# Designing a minibinder for a DUF6036 protein

Target, a DUF6036 domain-containing protein from the Bacteroidota/Chlorobiota group: MLSNEFKEFARLLNDQKVEYLLVGGYAVVLYGYVRYTGDIDFWINPTKKNAAKVVEVLNDFGFGSLDLGVEDFTKEDQIIQLGYPPNRIDIITSVTGLTFSDSYSNRNSFTIEGVAIQTISLEDLKKNKKASGRYKDLDDLENL

Starting minibinder: QEFDSPEEAEEEFLADAAELKKRGESFYVRVVFEDPDDGNVYIFILHYDAKTGRDNFVTKRQR

Folding the sequences together gives this model.
């Protein structure tokens, strides 16, 4: 189950036709390993065209005054966290062990309370968890 | 650098911003924290609009 705030952000991503994939803990829960997860993680395609759409989403979501531009969403290895802890929205430009174009072509769509959520495939989620290799990632991998 | 973690740096940043809100004026603050443990650079950004009472807060992490 997603908070109203997370659902609204996902709706904005869809309305602007942003290329994104849900990854991380919420994807783990969607594939059946139910455990606490806090932040919601959206991996975005780091192209200039897609980044411009992300900036529009941020403006519509109320984050337009924070000096965020296209360049923040086209560089690799960036994480932009929106809001106060806990339970933030993370926008990520890289995922360990994967390329966006390949993972996006294999995406699954889940509908949660009327909102379509584009999600990393189970195979790619497992690949990411194996490549990341932290204890929490290996625990997730064992239970997926 | 007085902080051992990005979480501690963030808490201090937000506490300082809360004090600034007491002045009743709009402000924009940006603080950079380089974490000695992981080498990442964290940028904390907050804008407060005194007319509406709203703020927006973002953290950027760069490797």
């Amino acid at each position: 189950m997603l908070s109203n705030e997370f659902k609204e952000f996902a709706r904005l991503l869809n309305d602007q036709k942003v290329e994104y994939l849900l990854v991380g803990g919420y994807a783990v829960v969607l594939y059946g390993y139910v455990r606490y997860t806090g932040d919601i993680d959206f991996w975005i395609n780091p192209t200039k065209k897609n980044a411009a759409k992300v900036v529009e989403v941020l403006n519509d979501f109320g984050f337009g005054s924070l000096d965020l531009g296209v360049e923040d969403f086209t560089k690799e290895d960036q994480i932009i966290q929106l809001g106060y802890p806990p339970n933030r929205i993370d926008i990520i430009t890289s995922v360990t062990g994967l390329t966006f174009s390949d993972s996006y072509s294999n995406r699954n769509s889940f509908t949660i309370e009327g909102v379509a959520i584009q999600t990393i495939s189970l195979e790619d989620l497992k690949k990411n968890k194996k490549a990341s290799g932290r204890y929490k990632d290996l625990d997730d991998l064992e239970n997926l | 650098q007085e902080f051992d973690s990005p979480e501690e740096a963030e808490e201090e940043f937000l506490a300082d911003a809360a004090e600034l809100k007491k002045r009743g004026e709009s402000f924009y603050v940006r603080v950079v924290f380089e974490d000695p443990d992981d080498g990442n650079v964290y940028i904390f950004i907050l804008h407060y609009d005194a007319k509406t009472g709203r703020d927006n807060f973002v953290t950027k992490r760069q490797r």

The site comprises a target strand (Gln78 to Leu82), a loop from Gly62 to Leu68, helical Asp72, and loop residues including Tyr84, Pro85 and Arg88. The binder's third strand pairs with the target strand through backbone hydrogen bonds.

All structures and effects here are a model's predictions, plausible but untested by experiment. The starting design is the first lead.

## The paired strands and their flanks

Binder Leu14 touches target Tyr84, and binder Val58 rests against target Phe63, Leu66, Leu68 and Leu82. Which is predicted to bind more tightly, the L14G/V58I variant or the current lead?

Result: The current lead. Gly14 loses Tyr84, and Ile58 loses Leu66. Glycine may also loosen the binder's helix.

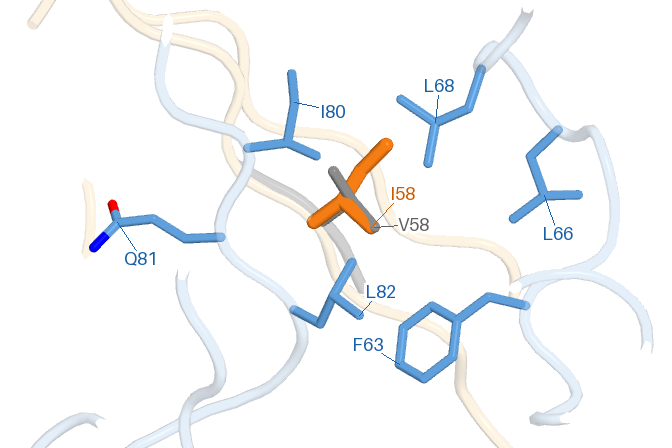
V58I beside target Phe63, Leu66, Leu68 and Leu82, with the old side chain gray, the new one orange and target residues blue. Throughout, dashed lines are the polar contacts of just the one model drawn; the text counts only contacts that most of the models share.

Binder Leu46 grazes target Leu66 and Tyr84, while binder Phe57 lies against Tyr84. Is the L46Y/F57R variant predicted to be better, worse or the same?

Result: Far worse. Tyr46 only brushes Leu66. Arg57 still touches Tyr84 but brings positive charge close to target Arg88, so repulsion probably contributes.

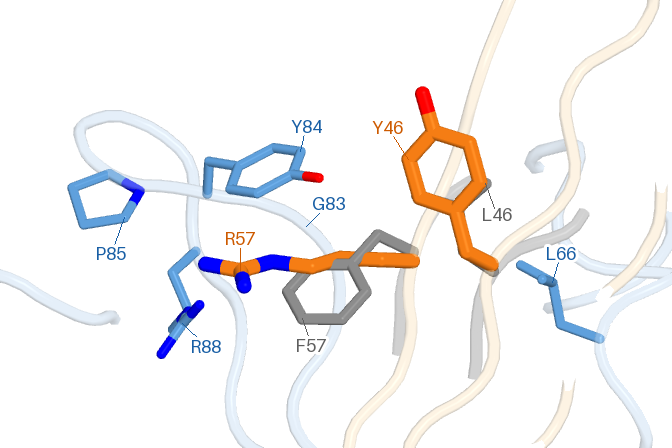
F57R and L46Y near target Leu66, Tyr84 and Arg88.

Binder His47 hydrogen-bonds to target Ser65, and binder Arg63 touches target Asp77. Would H47G with R63F hurt the predicted grip?

Result: No, it should hold steady, and the lead stays. Gly47 gives up Ser65, while Phe63 forms a backbone hydrogen bond with Asp77 and spreads over target Gln78, Ile79, Ile92 and Ser94. Loss and gain may cancel.

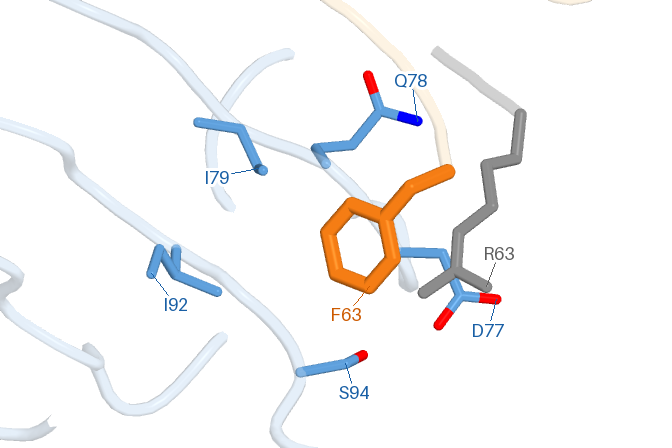
R63F among target Asp77, Gln78, Ile79, Ile92 and Ser94.

Binder Val58 occupies the hydrophobic patch around target Leu82, and binder Thr59 pairs with the backbone of target Gln81. Which does the model favor, the V58A/T59M variant or the current lead?

Result: Neither; they look equivalent, so the lead stays. Ala58 scarcely reaches the patch, while Met59 adds side-chain contact with Gln81. Either methionine compensates or valine's bulk matters little.

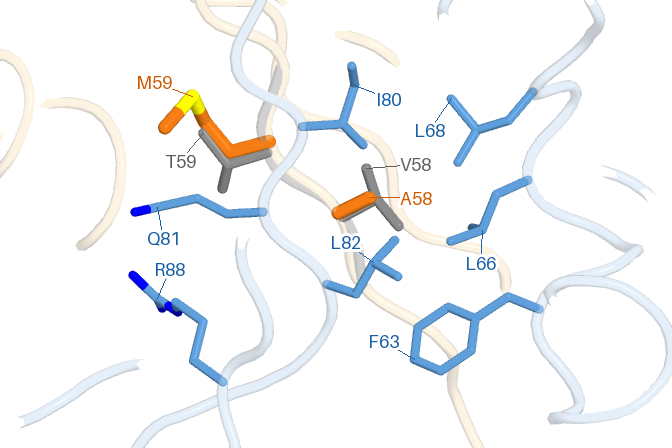
V58A and T59M near target Phe63, Leu66, Gln81 and Leu82.

Binder Phe57 pairs with the backbone of target Gly83 and touches Tyr84; binder Thr59 pairs with target Gln81. Is predicted binding better, worse or unchanged with F57Y and T59V?

Result: Better, and this becomes the current lead. Both backbone bonds persist, and Tyr57 now packs against Gly83 too. Valine favors strand structure and may steady the pairing, though either substitution could be responsible.

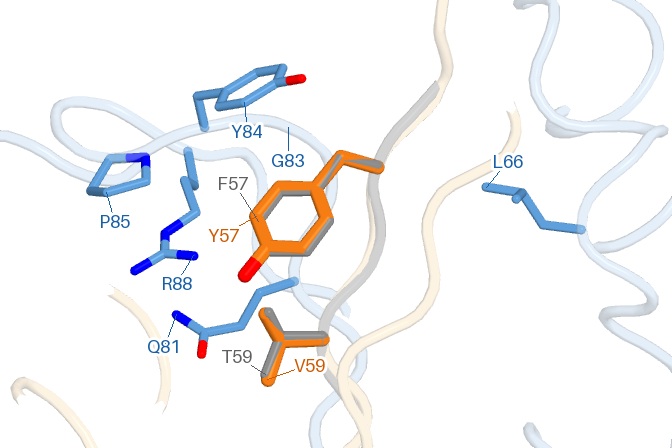
F57Y and T59V beside target Gln81, Gly83 and Tyr84.

## The loops on either side

Binder Asn56 hydrogen-bonds to the backbone of target Gly62 and touches target Phe63 and Leu66. Binder Arg61 pairs with target Ile79. Would N56Q with R61I weaken predicted binding?

Result: No, it would improve it, and both substitutions are carried forward. Gln56 adds hydrogen bonds to the backbone of target Gly64 and Ser65 and to the Ser65 side chain, while binder His47 loses its bond there. Glutamine's extra length seems to suit this loop. Ile61, which packs against target Ile79 and Gln81, may also help.

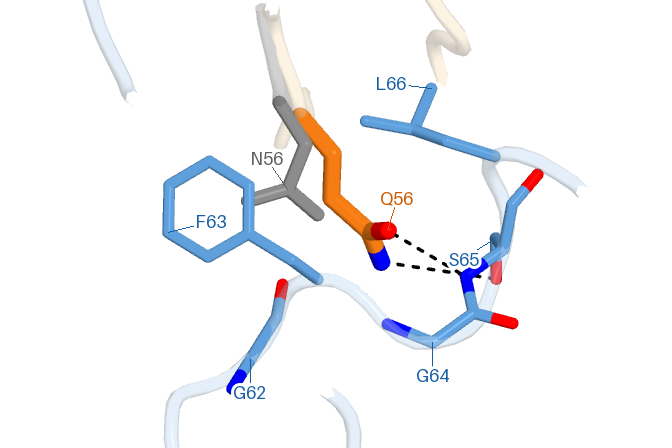
N56Q against the target loop from Gly62 to Leu66.

Binder Leu14 and Asp55 both touch target Tyr84, with Asp55 also hydrogen-bonding to it. Which should bind more tightly in the model, the L14W/D55I variant or the current lead?

Result: The current lead. Trp14 keeps the contact, but Ile55 has no lasting hold on the target. Losing a partner for the tyrosine hydroxyl is a plausible cost.

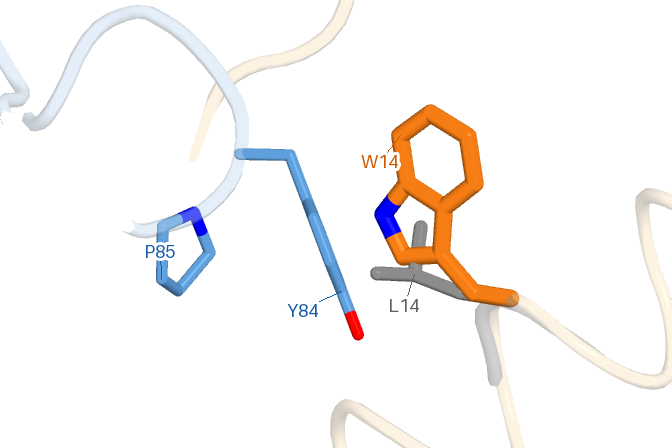
L14W beside target Tyr84 and Pro85.

Binder Tyr28 touches target Leu66, and binder Gln62 touches target Gln78. Is the Y28F/Q62E variant predicted to be better, worse or the same?

Result: The same, and the lead is kept. Both contacts survive, suggesting that neither the lost hydroxyl nor the added charge matters much.

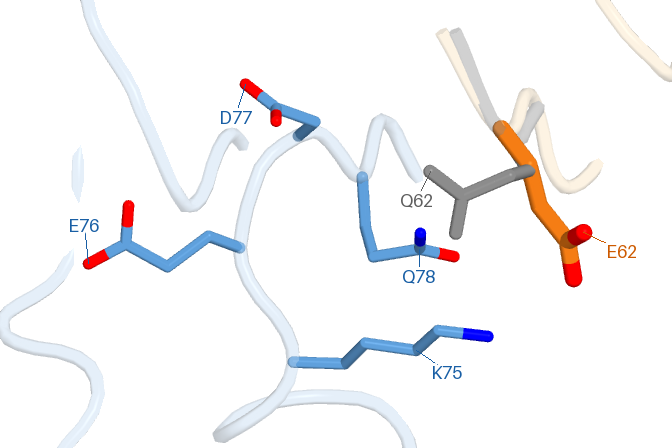
Q62E near target Lys75, Glu76, Asp77 and Gln78.

Binder Leu46 sits just within reach of target Leu66 and Tyr84, and binder Asp55 hydrogen-bonds to Tyr84. Would L46D with D55F hurt predicted binding?

Result: Yes, it would weaken it. Asp46 takes over the hydrogen bond, and Phe55 lies against Tyr84, but binder Tyr28 loses Leu66. A charge in place of leucine may unsettle the binder's own packing.

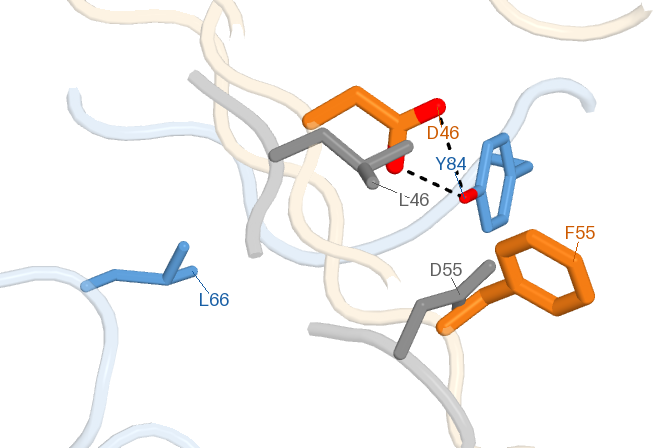
L46D and D55F near target Leu66 and Tyr84.

Binder Gln56 hydrogen-bonds along the target's Gly62 loop, and binder Tyr57 covers target Gly83 and Tyr84. Which has the stronger predicted binding, the Q56L/Y57S variant or the current lead?

Result: The current lead, by a wide margin. Leu56 touches target Phe63 and Leu66, but its side chain cannot hydrogen-bond. Ser57 keeps the backbone bond and Tyr84 contact, yet no longer packs against Gly83. Both losses probably count.

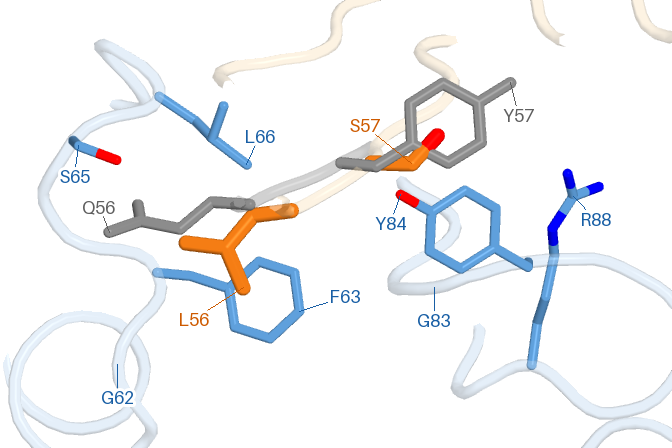
Q56L and Y57S near target Gly62, Phe63, Ser65, Leu66, Gly83 and Tyr84.

## Along the binder's sheet

Binder Leu46 lightly contacts target Leu66 and Tyr84, while binder Ile61 packs against target Ile79 and Gln81. Does L46F with I61L make predicted binding better, worse or no different?

Result: Worse. Phe46 gains Tyr84, but Leu61 loses Gln81. Binder Asp55 stops packing against Tyr84, and binder Gln56 loses its bonds to the backbone of target Gly64 and Ser65. The larger ring may displace these neighbors.

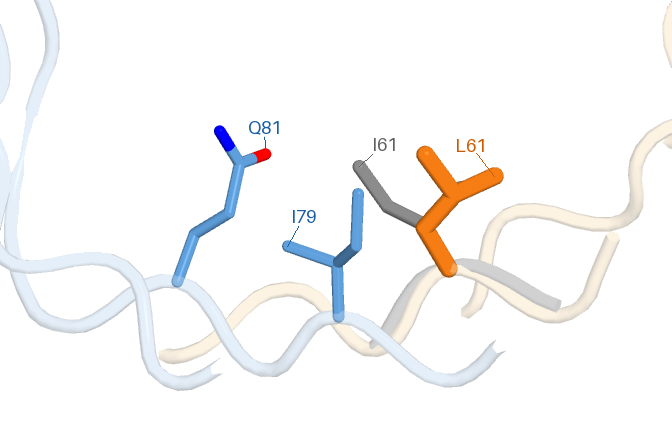
I61L beside target Ile79 and Gln81.

Binder Ile45 skims target Leu66. Binder Arg63 touches target Ile79 and hydrogen-bonds to the backbone of target Asp77 and Ser94. Would I45S with R63Y loosen the modelled grip?

Result: No, it should hold steady, and the lead is unchanged. Ser45 also skims Leu66, while Tyr63 keeps those bonds and adds packing on target Asp77 and Gln78. Extra aromatic contact at this end seems to bring little.

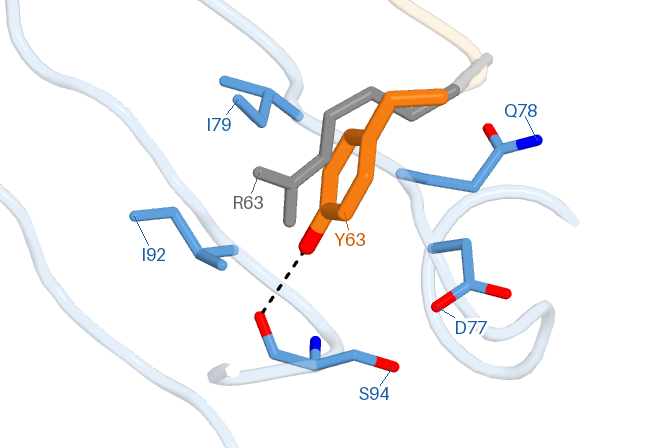
R63Y among target Asp77, Gln78, Ile79 and Ser94.

Binder Tyr57 covers target Gly83 and Tyr84. Binder Lys60 touches target Leu68 and Ile80 and forms a salt bridge with Asp72. Which does the model prefer, the Y57K/K60F variant or the current lead?

Result: The current lead. Lys57 adds a hydrogen bond to Gly83, but Phe60 cannot form the salt bridge, and binder Glu10 loses its own with target Arg88. Like arginine earlier, lysine at 57 may be unwelcome near Arg88.

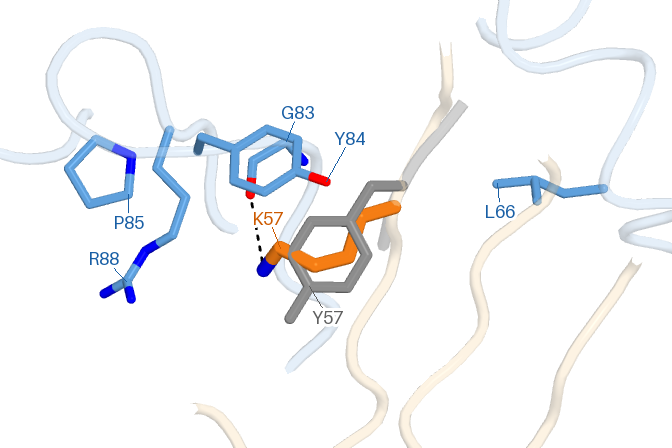
Y57K near target Gly83, Tyr84, Pro85 and Arg88.

Binder Val58 now touches target Phe63, Leu66 and Leu82, and binder Arg63 contacts target Asp77, Ile79 and Ser94. Is the V58A/R63Q variant predicted to be better, worse or the same?

Result: Better, and it becomes the current lead. Ala58 packs only against Leu82, while binder Ile45 now settles against target Leu66 and Leu68. Gln63 keeps Asp77 and Ile79 but loses Ser94. Alanine may let the sheet sit closer, but V58A gave no gain alongside T59M, so the cause is uncertain.

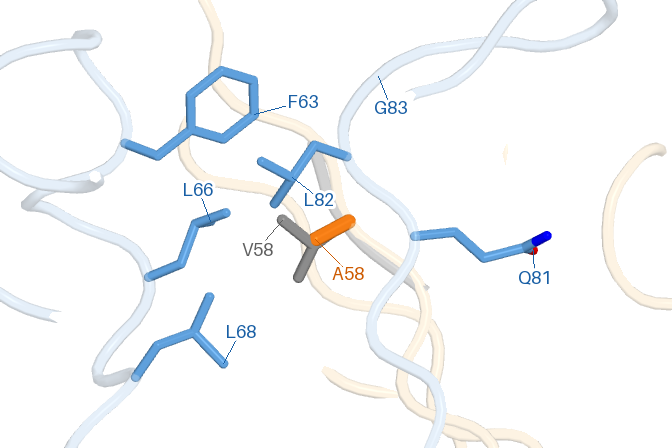
V58A facing target Phe63, Leu66, Leu68 and Leu82.

## The helix and nearby sheet

Binder Glu10 touches target Pro85 and forms a salt bridge with Arg88; binder Gln56 bonds along the target's Gly62 loop. Would E10M with Q56N hurt predicted binding?

Result: Yes, it would weaken it. Met10 makes no lasting contact, and Asn56 keeps the bond to Gly62 but not those to target Gly64 and Ser65. The missing charge, the shorter reach or both could be responsible.

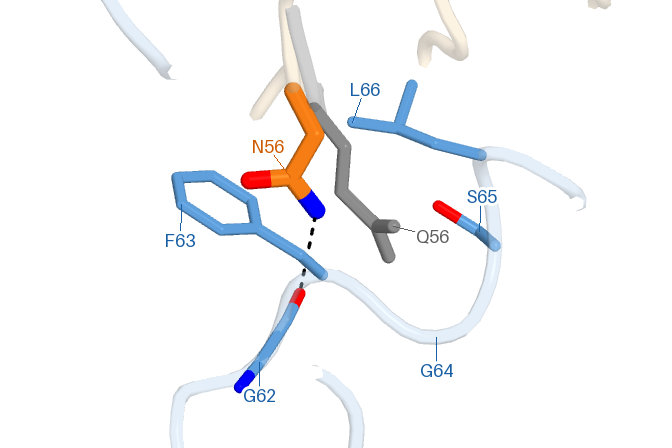
Q56N beside the target loop from Gly62 to Leu66.

Binder Leu14 rests against target Tyr84, which binder Leu46 grazes along with target Leu66. Which is predicted to bind more tightly, the L14Y/L46R variant or the current lead?

Result: The current lead. Tyr14 keeps Tyr84 and Arg46 only brushes Leu66, while binder Asp55 loses Tyr84 altogether. The larger side chains may disturb the arrangement around that tyrosine.

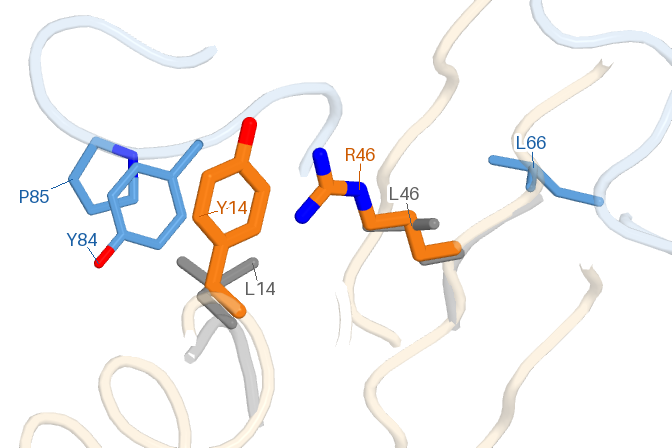
L14Y and L46R near target Leu66, Tyr84 and Pro85.

## What this target wants

The best design carries N56Q, F57Y, V58A, T59V, R61I and R63Q. It is predicted to bind far better than the start, with a confidently modelled interface.

Final sequence: QEFDSPEEAEEEFLADAAELKKRGESFYVRVVFEDPDDGNVYIFILHYDAKTGRDQYAVKIQQ

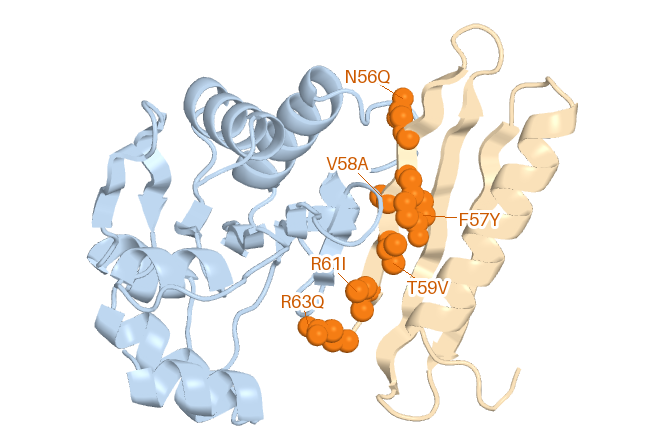
The final complex, with the target pale blue, the binder pale orange and side chains that differ from the start as orange spheres.

The predictions favor a binder strand paired through positions 57, 59, 61 and 63 with target Gly83, Gln81, Ile79 and Asp77. Along it they prefer glutamine at 56 to bond with the Gly62 loop, an aromatic ring at 57 against Tyr84, and branched hydrophobic residues at 59 and 61. Alanine suffices at 58, with binder Ile45 covering target Leu66 and Leu68. Binder positions 28, 62 and 63 look tolerant.

They also favor keeping binder Glu10 opposite target Arg88, binder Lys60 opposite target Asp72, and binder Asp55 and Leu14 at target Tyr84. They argue against a positive or very small side chain at 57, a shorter or nonpolar one at 56, and aromatic or charged replacements for binder Leu46. Because substitutions come in pairs throughout, each preference remains an inference.